The target here is the sporulation and cell division repeat protein from Enterobacterales, and the sequence may be one domain of it.

Target: MEPPKPKVEAPPAPKPEPKPVVEEKAAPTGKAYVVQLGALKNADKVNEIVGKLRGAGYRVYTSPSTPVQGKITRILVGPDASKDKLKGSLGELKQLSGLSGVVMGYTPN
Starting binder, an 83-residue minibinder: SAILLRGARTYFRAQDYMVEALQGDPSPAYKRRNVRNAVRDLRIVIRYLKSQLHNLDDDDRDVAQDPIRKFERELRGAEALLQ

Here is the predicted structure of the unmutated complex.
């Protein structure tokens, strides 16, 4: 029974760690890059896209970190030291999000 | 690099204007004003990045090429909205 298994969805974790996902401080050594994926005013759509991308294994963050309906929220993927890895991801990112991103420099400090 | 960071900030401003034009107040005057501002900032960032390519190292110069092409496409699209 139940062949399809949604690959995400943290169920009843008794331990109260509400600020988990983004985990550790990024790796601040050397040059890093990000994909600027897009910007939207629709907070529900932002959350949907972020969920899809994280479910596919991408490190995703938004600016601001909490989307607010009617305010611009920017979606970014990374950071990653490999510009070529991020460039190679652009096709899948577009397929999952509908957004055409571009690799940009990221300043860790 | 400082060059890529400044380019990104200028582009984000243009992107914000386009988001306001396409997803904000439906007033035609508001839309046109935001599109004009986006066009100005797109021209600024494209010119800036092209003028600074020789000051970037090989990795950053390589990274800058795709954004420049994307920004040029976005500029043409924004200009078409002002017709």
């Amino acid at each position: 029974m139940e062949p399809p298994k949604p690959k995400v969805e943290a169920p009843p974790a008794p331990k109260p760690e509400p600020k988990p996902v983004v985990e550790e401080k990024a790796a601040p050594t050397g040059k890093a890059y990000v994909v600027q994926l897009g910007a939207l005013k629709n907070a529900d759509k932002v959350n949907e896209i972020v969920g899809k991308l994280r479910g596919a294994g991408y490190r995703v963050y938004t600016s601001p970190s909490t989307p607010v309906q009617g305010k611009i929220t920017r979606i970014l993927v990374g950071p990653d030291a490999s510009k070529d890895k991020l460039k190679g991801s652009l096709g899948e990112l577009k397929q999952l999000s509908g957004l055409s991103g571009v690799v940009m420099g990221y300043t860790p400090n | 690099s400082a060059i890529l960071l400044r380019g990104a900030r200028t582009y984000f401003r243009a992107q914000d204007y386009m988001v306001e034009a396409l997803q904000g107040d439906p007033s035609p005057a508001y839309k046109r004003r935001n599109v004009r501002n986006a066009v100005r900032d797109l021209r600024i960032v494209i010119r800036y990045l092209k003028s600074q390519l020789h000051n970037l190292d090989d990795d950053d110069r390589d990274v800058a090429q795709d954004p420049i092409r994307k920004f040029e496409r976005e500029l043409r699209g924004a200009e078409a909205l002002l017709q």

Every structure and every outcome below was computed, not measured at the bench, so "stronger" and "weaker" mean predicted interface quality.

Round one tested Gln23Ile. Gln23 sat in the loop after the binder's first helix, where its side chain hydrogen-bonded to the backbone of target Lys41 and lay against that residue. If Gln23Ile went ahead, the best design so far was predicted to remain the better binder by a wide margin, so the mutation was dropped. The model could not settle on a placement for Ile23. The likely reason is that isoleucine's hydrocarbon side chain cannot replace the hydrogen bond.

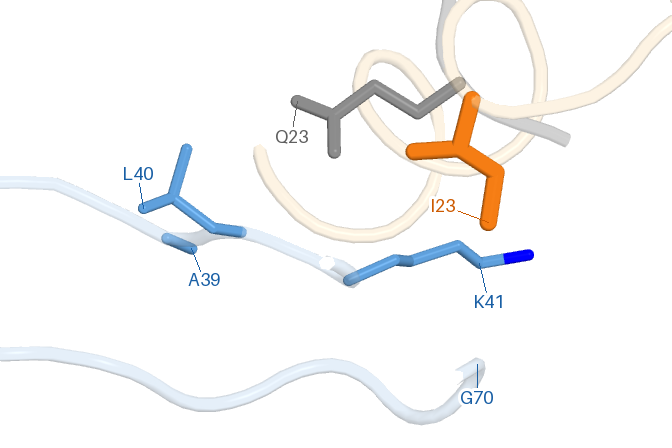
Gln23Ile laid onto the earlier design's pose, with the old side chain in gray, the new one in orange and target residues Ala39, Leu40, Lys41 and Gly70 in blue. The close-ups each come from a single predicted structure, whose polar contacts are dashed; the discussion ignores those that don't recur across predictions.

Round two tested Asp57Gln. Asp57, in the loop leading to helix 3, made a salt bridge with target Lys31. Asp57Gln and binding to the target: the predicted direction was downward, and plainly so. The starting design stayed in place. Gln57 held no lasting contact with the target, and binder Asp62 also lost its salt bridge with Lys83. Glutamine is neutral, so it probably gave Lys31 too little to hold on to.

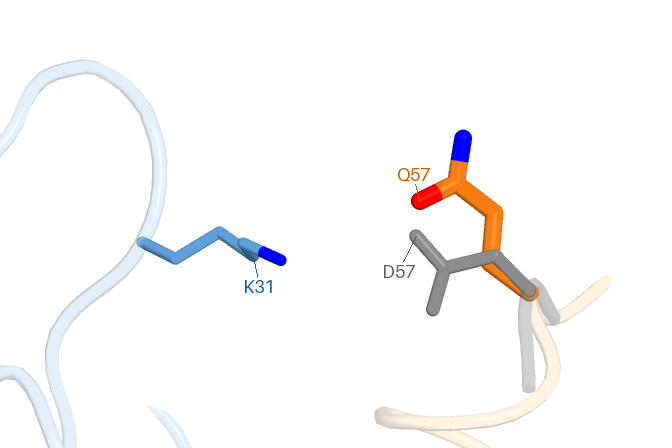
Asp57Gln beside target residue Lys31.

Round three paired Gln23Pro with Asp60Glu. Gln23 had the Lys41 contacts described above, while Asp60, in helix 3, formed a salt bridge with target Lys31. With both mutations considered, binding was expected to decrease sharply relative to the best design so far, and neither was kept. No trustworthy placement emerged for either new residue. Proline's side chain, like isoleucine's, cannot make the lost hydrogen bond, which may be part of the reason. The share due to Asp60Glu can't be separated out.

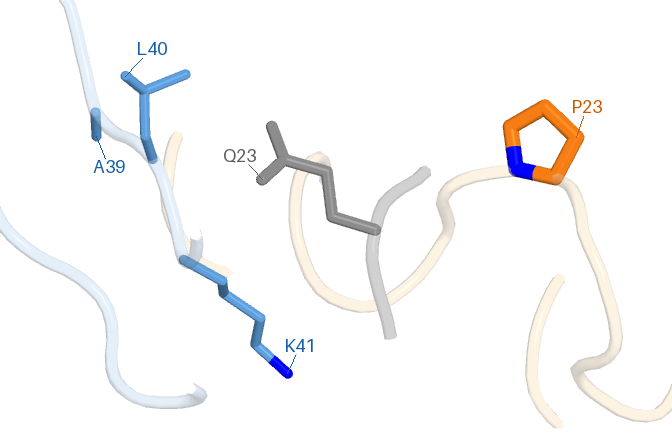
Gln23Pro laid onto the earlier design's pose, near target residues Ala39, Leu40 and Lys41.

Round four tested Leu5Glu. Leu5, near the start of helix 1, had only a marginal contact with target Thr107. Predicted binding after Leu5Glu was about the same, and the starting design was retained. Glu5 made no stable contact of its own. Since little was touching there to begin with, there was probably little to lose.

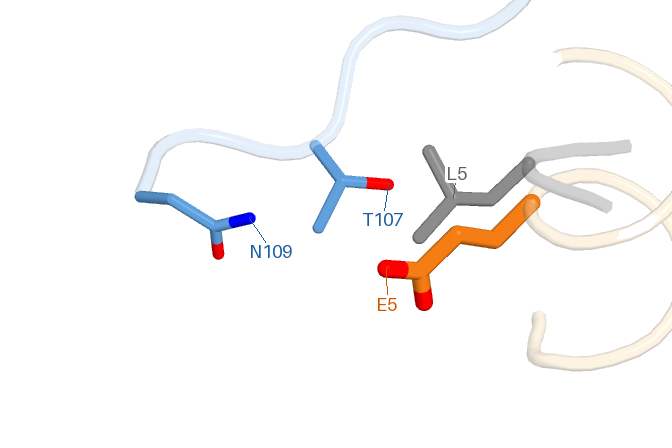
Leu5Glu near target residues Thr107 and Asn109.

Round five changed two neighbors in helix 3, Asp59Gln and Asp60Asn. Asp59 formed a salt bridge with target Lys83, and Asp60 formed one with Lys31. With the pair in place, the binder likely ranked far below the best design so far, so both aspartates stayed. Gln59 and Asn60 each made just a faint contact with Lys31. Elsewhere, binder Asp62 lost its salt bridge with Lys87 and Val63 its packing on Val103, though Lys70 gained contact with Gly101. Removing two negative charges opposite lysines is the likely problem, but the round can't say which mattered more.

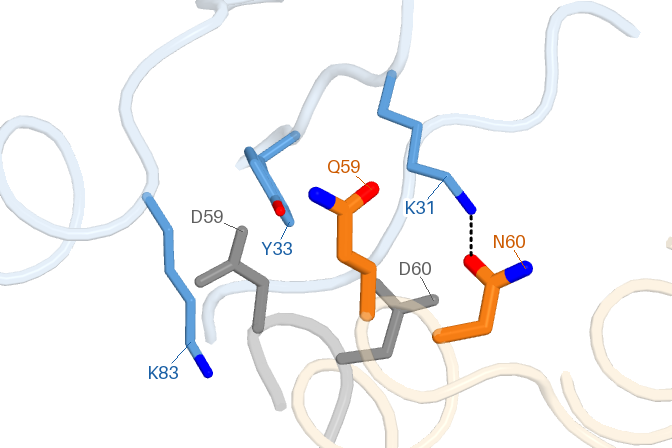
Asp59Gln and Asp60Asn around target residues Lys31, Tyr33 and Lys83.

Round six combined Leu4Asn with Asp62Glu. Leu4, in helix 1, grazed target Gly105. Asp62, in helix 3, paired with both Lys83 and Lys87, although it also sat near the like-charged Asp84. Predicted affinity after the two mutations stood below that of the best design so far, and they were not adopted. Asn4 had no lasting contact, and Glu62 was left with weak touches on the two lysines. Binder Gln23 and Val63 also lost packing, on Lys41 and Val103 respectively. Glutamate keeps the charge but is longer, so the spacing may have suited aspartate better; Leu4Asn could have contributed too.

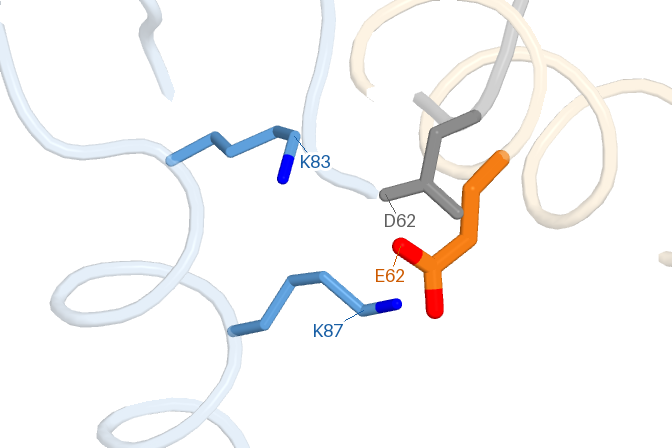
Asp62Glu near target residues Lys83 and Lys87.

Round seven combined Gln15Glu with Lys70His. Gln15, in helix 1, hydrogen-bonded to target Gln36 and Arg74 and packed on Ala39; Lys70, in helix 3, packed on Val102. If these mutations went ahead, the best design so far was predicted to be roughly matched, so the starting design still stood. Glu15 kept its hydrogen bond to Gln36 and its packing on Ala39, and formed a salt bridge with Arg74. His70 still packed on Val102, and the backbone of binder Phe12 gained a hydrogen bond to Arg74. Against that, Asp62 lost its salt bridge with Lys83, which may have offset the gains.

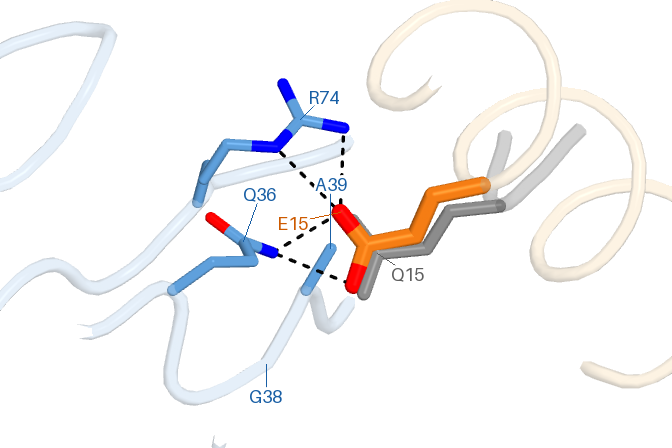
Gln15Glu near target residues Gln36, Gly38, Ala39 and Arg74.

Round eight paired Tyr11Phe with Val19Pro, both in helix 1. Tyr11 packed on target Met104, and Val19 on Ala39, Lys41 and Ile72. For binding to the target, the predicted direction was steeply downward, and both were discarded. Neither new residue could be placed reliably. Proline tends to disrupt the middle of a helix, so Val19Pro is a plausible culprit, but Tyr11Phe was never tested apart from it.

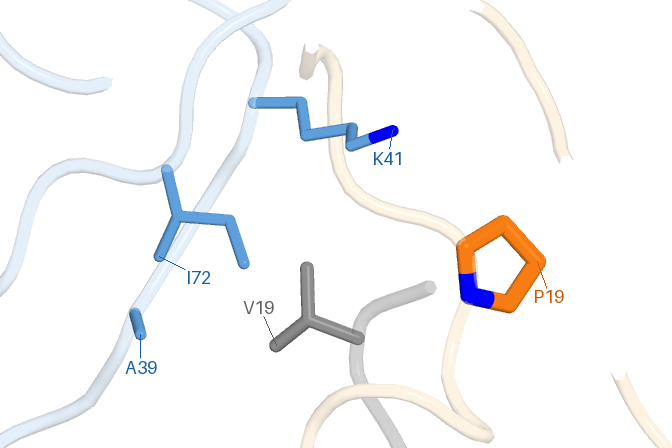
Val19Pro laid onto the earlier design's pose, near target residues Ala39, Lys41 and Ile72.

Round nine combined Leu42Phe with Lys70His. Leu42, in helix 2, had no stable target contact, while Lys70 packed on Val102. With both considered, binding was expected to increase relative to the best design so far, and this double mutant took over that role. The contacts don't explain why: Phe42 still didn't reach the target, His70 packed on Val102 as lysine had, and contacts from Asp62 to Lys87 and from Val63 to Val103 were lost. An effect within the binder is possible, but the credit can't be divided.

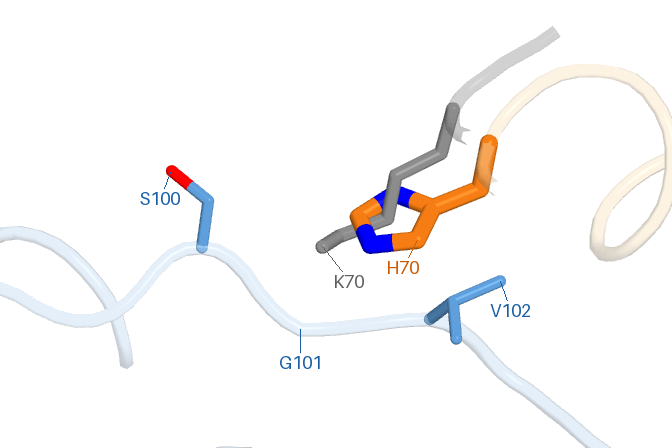
Lys70His near target residues Ser100, Gly101 and Val102.

Round ten, built on that design, paired Glu20Phe with Asp60Ser. Glu20, in helix 1, made a salt bridge with target Lys41, and Asp60 made one with Lys31. Predicted binding after the change was far weaker, so both acids were kept. The model found no dependable position for Phe20 or Ser60. Both mutations removed a negative charge facing a lysine, which is the likeliest common cause.

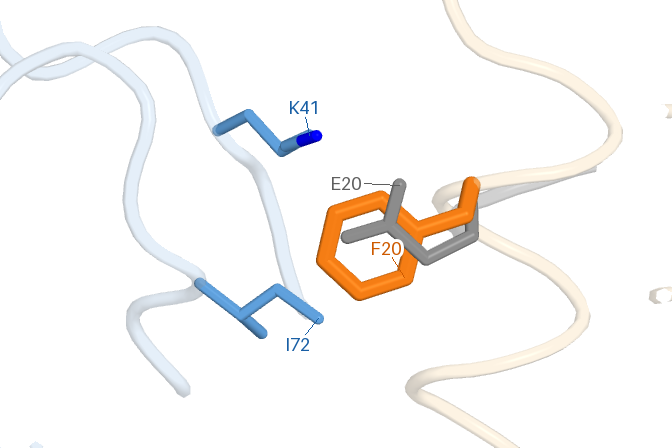
Glu20Phe laid onto the earlier design's pose, near target residues Lys41 and Ile72.

Round eleven combined Val19Thr with Val63Tyr. Val19 packed on target Ala39, Lys41 and Ile72; Val63, in helix 3, packed on Tyr33 and Met104. With these mutations, the binder likely ranked below the best design so far, and they went no further. Yet the contacts looked fuller. Thr19 kept its neighbors and added Leu40, while Tyr63 packed on Tyr33, Lys83 and Met104 and its side chain hydrogen-bonded to the backbone of Gly105. Phe12 also gained packing on Met104. Nothing in that list accounts for the drop.

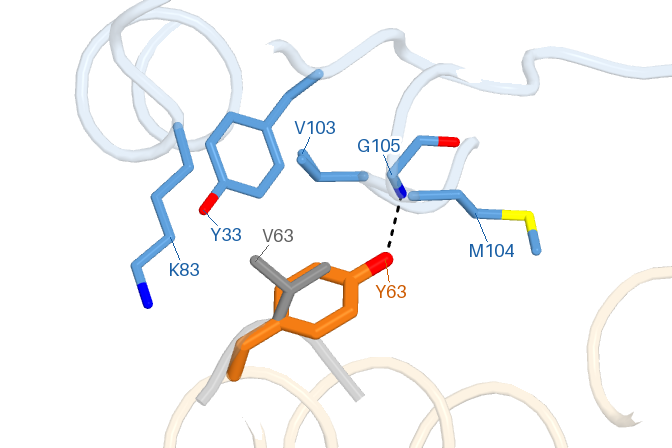
Val63Tyr near target residues Tyr33, Lys83, Val103, Met104 and Gly105.

Round twelve combined Ala38Gly with His70Tyr. Ala38, in helix 2, had no stable target contact, and His70 packed on Val102. Predicted affinity after the two mutations stood above that of the best design so far, so both were carried forward. Gly38 remained out of contact. Tyr70 kept the packing on Val102, and its side chain added a hydrogen bond to the backbone of Ser100. That bond is a reasonable explanation, though Ala38Gly was not tested separately.

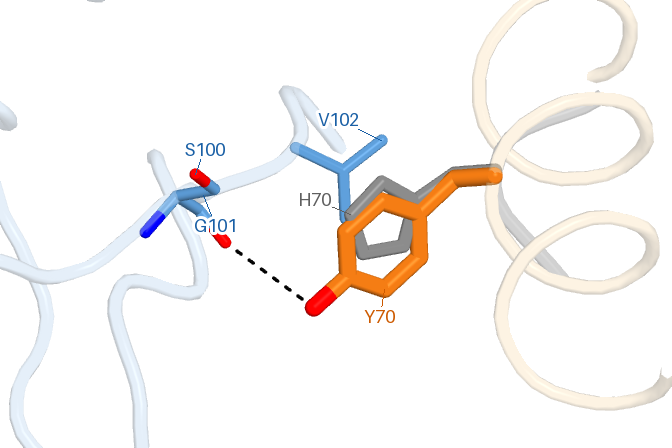
His70Tyr near target residues Ser100, Gly101 and Val102.

Round thirteen paired Ala8Gly with Asp59Met. Ala8, in helix 1, lightly touched target Met104 and Thr107, and Asp59 packed on Lys31. If the pair went ahead, the best design so far was predicted to be the better binder, so it was left unchanged. Gly8 lost its touch, while Met59 still packed on Lys31. Asp62 gained a backbone hydrogen bond to Lys83, Asp66 a salt bridge with Lys83 and Phe71 packing on Met104, but Gln15 lost its hydrogen bond to Gln36. Methionine's lack of charge beside lysines may have outweighed the gains.

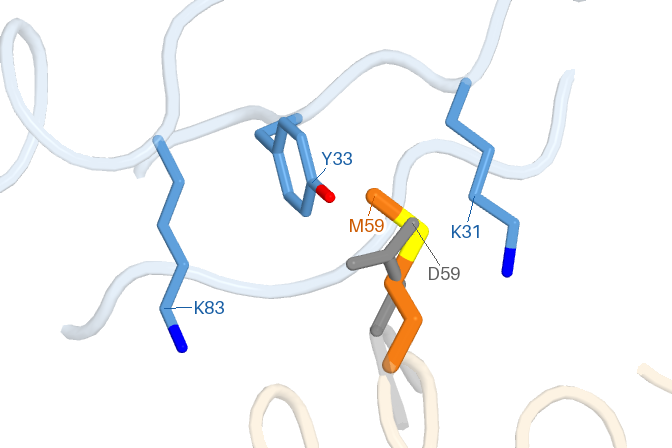
Asp59Met near target residues Lys31, Tyr33 and Lys83.

Round fourteen combined Tyr11Thr with Tyr70Phe. Tyr11 packed on target Gln36 and Met104; Tyr70 packed on Val102 and hydrogen-bonded to the backbone of Ser100. For binding to the target, the predicted direction was again downward, by a large step, and both tyrosines stayed. Thr11 hydrogen-bonded to Gln36 but no longer packed on Met104. Phe70 packed on Ser100 and Val102 without the hydrogen bond. Gln15 lost contacts with Gln36 and Ala39, and Gln23 lost a hydrogen bond to the backbone of Ala39. Losing tyrosine's bulk at one site and its hydroxyl at the other probably both hurt, in unknown proportion.

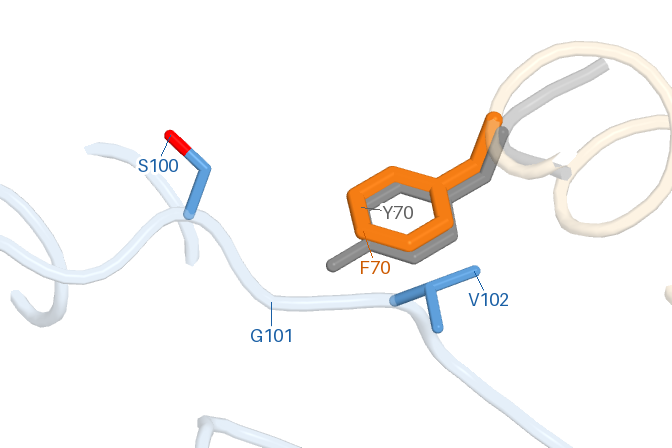
Tyr70Phe near target residues Ser100, Gly101 and Val102.

Round fifteen paired Phe12Tyr with Gln15Asp. Phe12, in helix 1, packed on target Gln36 and Arg74, and Gln15 hydrogen-bonded to both while packing on Ala39. With both considered, binding was expected to decrease greatly relative to the best design so far, so neither was retained. Tyr12 packed much as phenylalanine had. Asp15 made a salt bridge with Arg74 but lost Gln36 and Ala39, perhaps because its side chain is shorter. New contacts from Tyr11, Glu20 and Asp60 did not rescue the prediction.

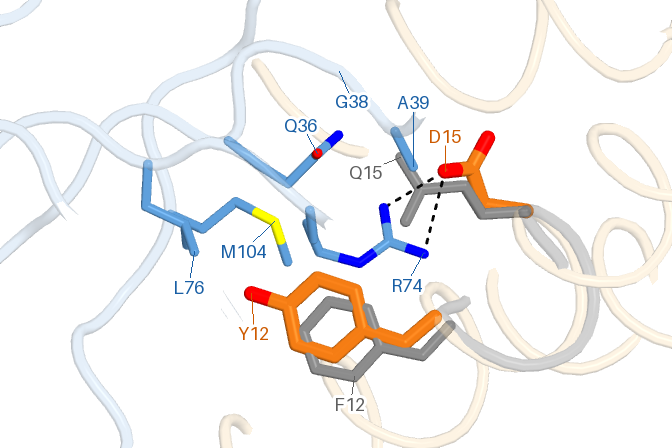
Phe12Tyr and Gln15Asp near target residues Gln36, Gly38, Ala39, Arg74, Leu76 and Met104.

Round sixteen combined Arg9Leu with Phe12Trp. Arg9, in helix 1, had no stable target contact, and Phe12 packed on Gln36 and Arg74. Predicted binding afterward was much weaker, and the pair was rejected. Leu9 stayed out of contact. Trp12 packed on Gln36, Arg74 and Leu76 and hydrogen-bonded to Gln36, but the whole binder shifted, and Gln15 lost its hydrogen bond to Gln36. Tryptophan's extra size may have forced that move.

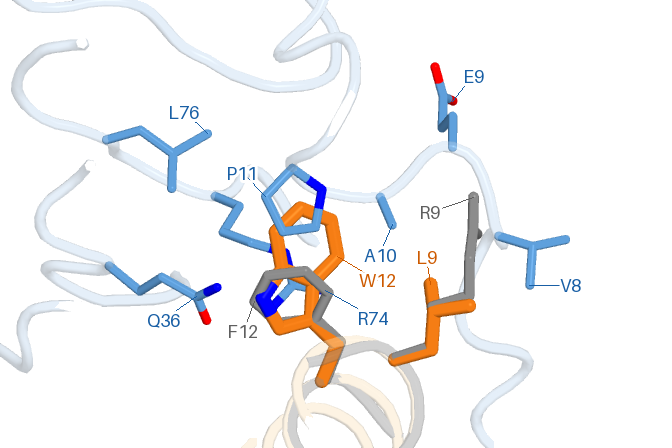
Arg9Leu and Phe12Trp, with the old binder laid onto the new pose, near target residues Gln36, Arg74, Leu76 and Val8 to Pro11.

Round seventeen paired Asp16Gly with Asp60Leu. Asp16, in helix 1, packed on target Ile72 and formed a salt bridge with Arg74; Asp60 formed one with Lys31. With the two mutations, the binder likely ranked far below the best design so far, which therefore stood. Neither replacement had a reliable placement. Each took a negative charge away from a basic target residue, the probable reason for the fall.

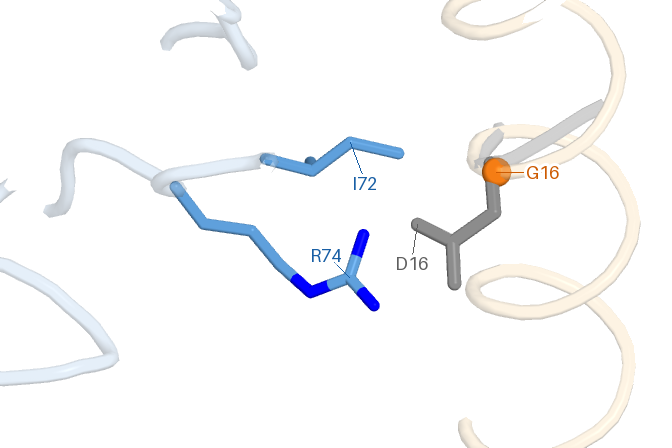
Asp16Gly laid onto the earlier design's pose, near target residues Ile72 and Arg74.

Round eighteen paired Glu20Gly with Asp59Glu. Glu20 packed on and formed a salt bridge with target Lys41, and Asp59 packed on Lys31. Predicted affinity after the change stood well below that of the best design so far, and both were turned down. Gly20 scarcely met Lys41, whereas Glu59 kept Lys31 and hydrogen-bonded to Tyr33. Leu5 and Gln23 also lost packing, on Thr107 and Lys41. The missing charge at position 20 is the likelier cause, though not an isolated one.

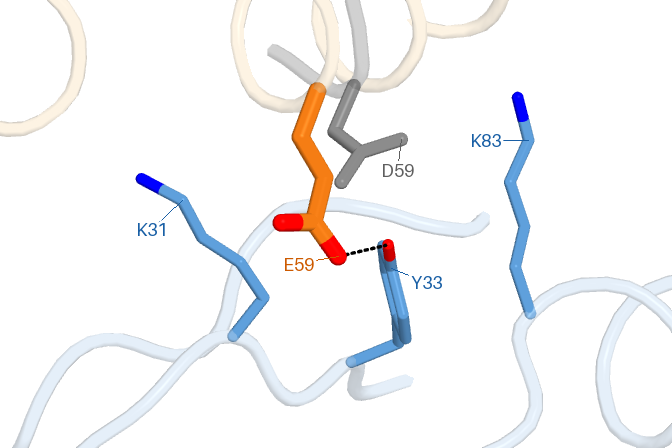
Asp59Glu near target residues Lys31, Tyr33 and Lys83.

Round nineteen tested Pro67Ser alone. Pro67, in helix 3, packed on target Val102. If Pro67Ser went ahead, the best design so far was predicted to be outperformed, and the mutation was accepted. The side chain of Ser67 hydrogen-bonded to the backbone of Val103, something proline's side chain cannot do, and that probably helped. Leu4 also gained packing on Gly105, Phe12 on Met104, and Asp59 on Lys83 in place of Lys31.

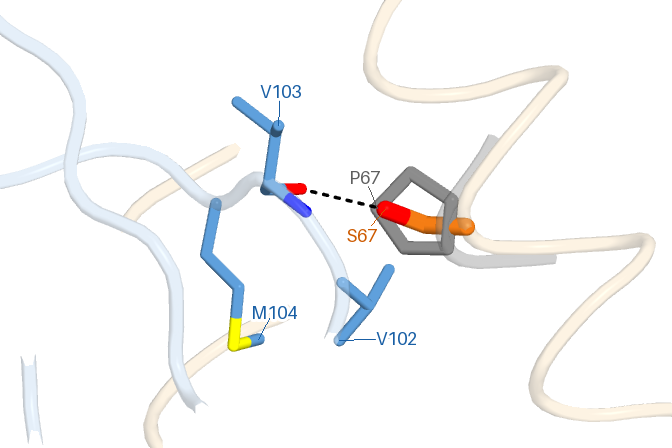
Pro67Ser near target residues Val102, Val103 and Met104.

That last design was the overall best, predicted to be far better than the start. It carries Ala38Gly, Leu42Phe, Lys70Tyr and Pro67Ser.

Final binder: SAILLRGARTYFRAQDYMVEALQGDPSPAYKRRNVRNGVRDFRIVIRYLKSQLHNLDDDDRDVAQDSIRYFERELRGAEALLQ

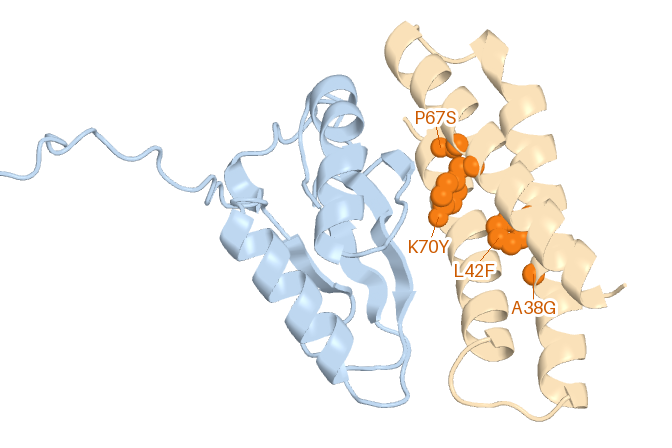
The whole final complex, with the target in pale blue, the binder in pale orange and the side chains that differ from the start as orange spheres.

For this target, the predictions favor a binder that is acidic where the target is basic. Asp57 and Asp60 face Lys31, Asp59 and Asp62 face Lys83, Asp66 faces Lys87, Glu20 faces Lys41 and Asp16 faces Arg74. No replacement tried at 57, 59, 60, 62, 16 or 20 improved the prediction, including swaps between aspartate and glutamate, though only Asp57Gln was tested alone.

Position 23 needs a side chain that can hydrogen-bond to the Lys41 backbone. Position 15 seems to want the length of glutamine or glutamate, to reach Gln36 and Ala39. Along helix 1, Phe12 and Val19 fill the contact surface, with Tyr11 beside them; their tested replacements all came in losing pairs, so the case for each is suggestive.

Near Val102 and Val103, side chains that pack or hydrogen-bond to the exposed backbone look best: serine at 67, which was isolated, and tyrosine at 70, which was not. The things to avoid are neutral residues opposite the lysines, proline within helix 1, and trusting a longer contact list by itself, since Val19Thr with Val63Tyr added contacts and was still predicted to be worse.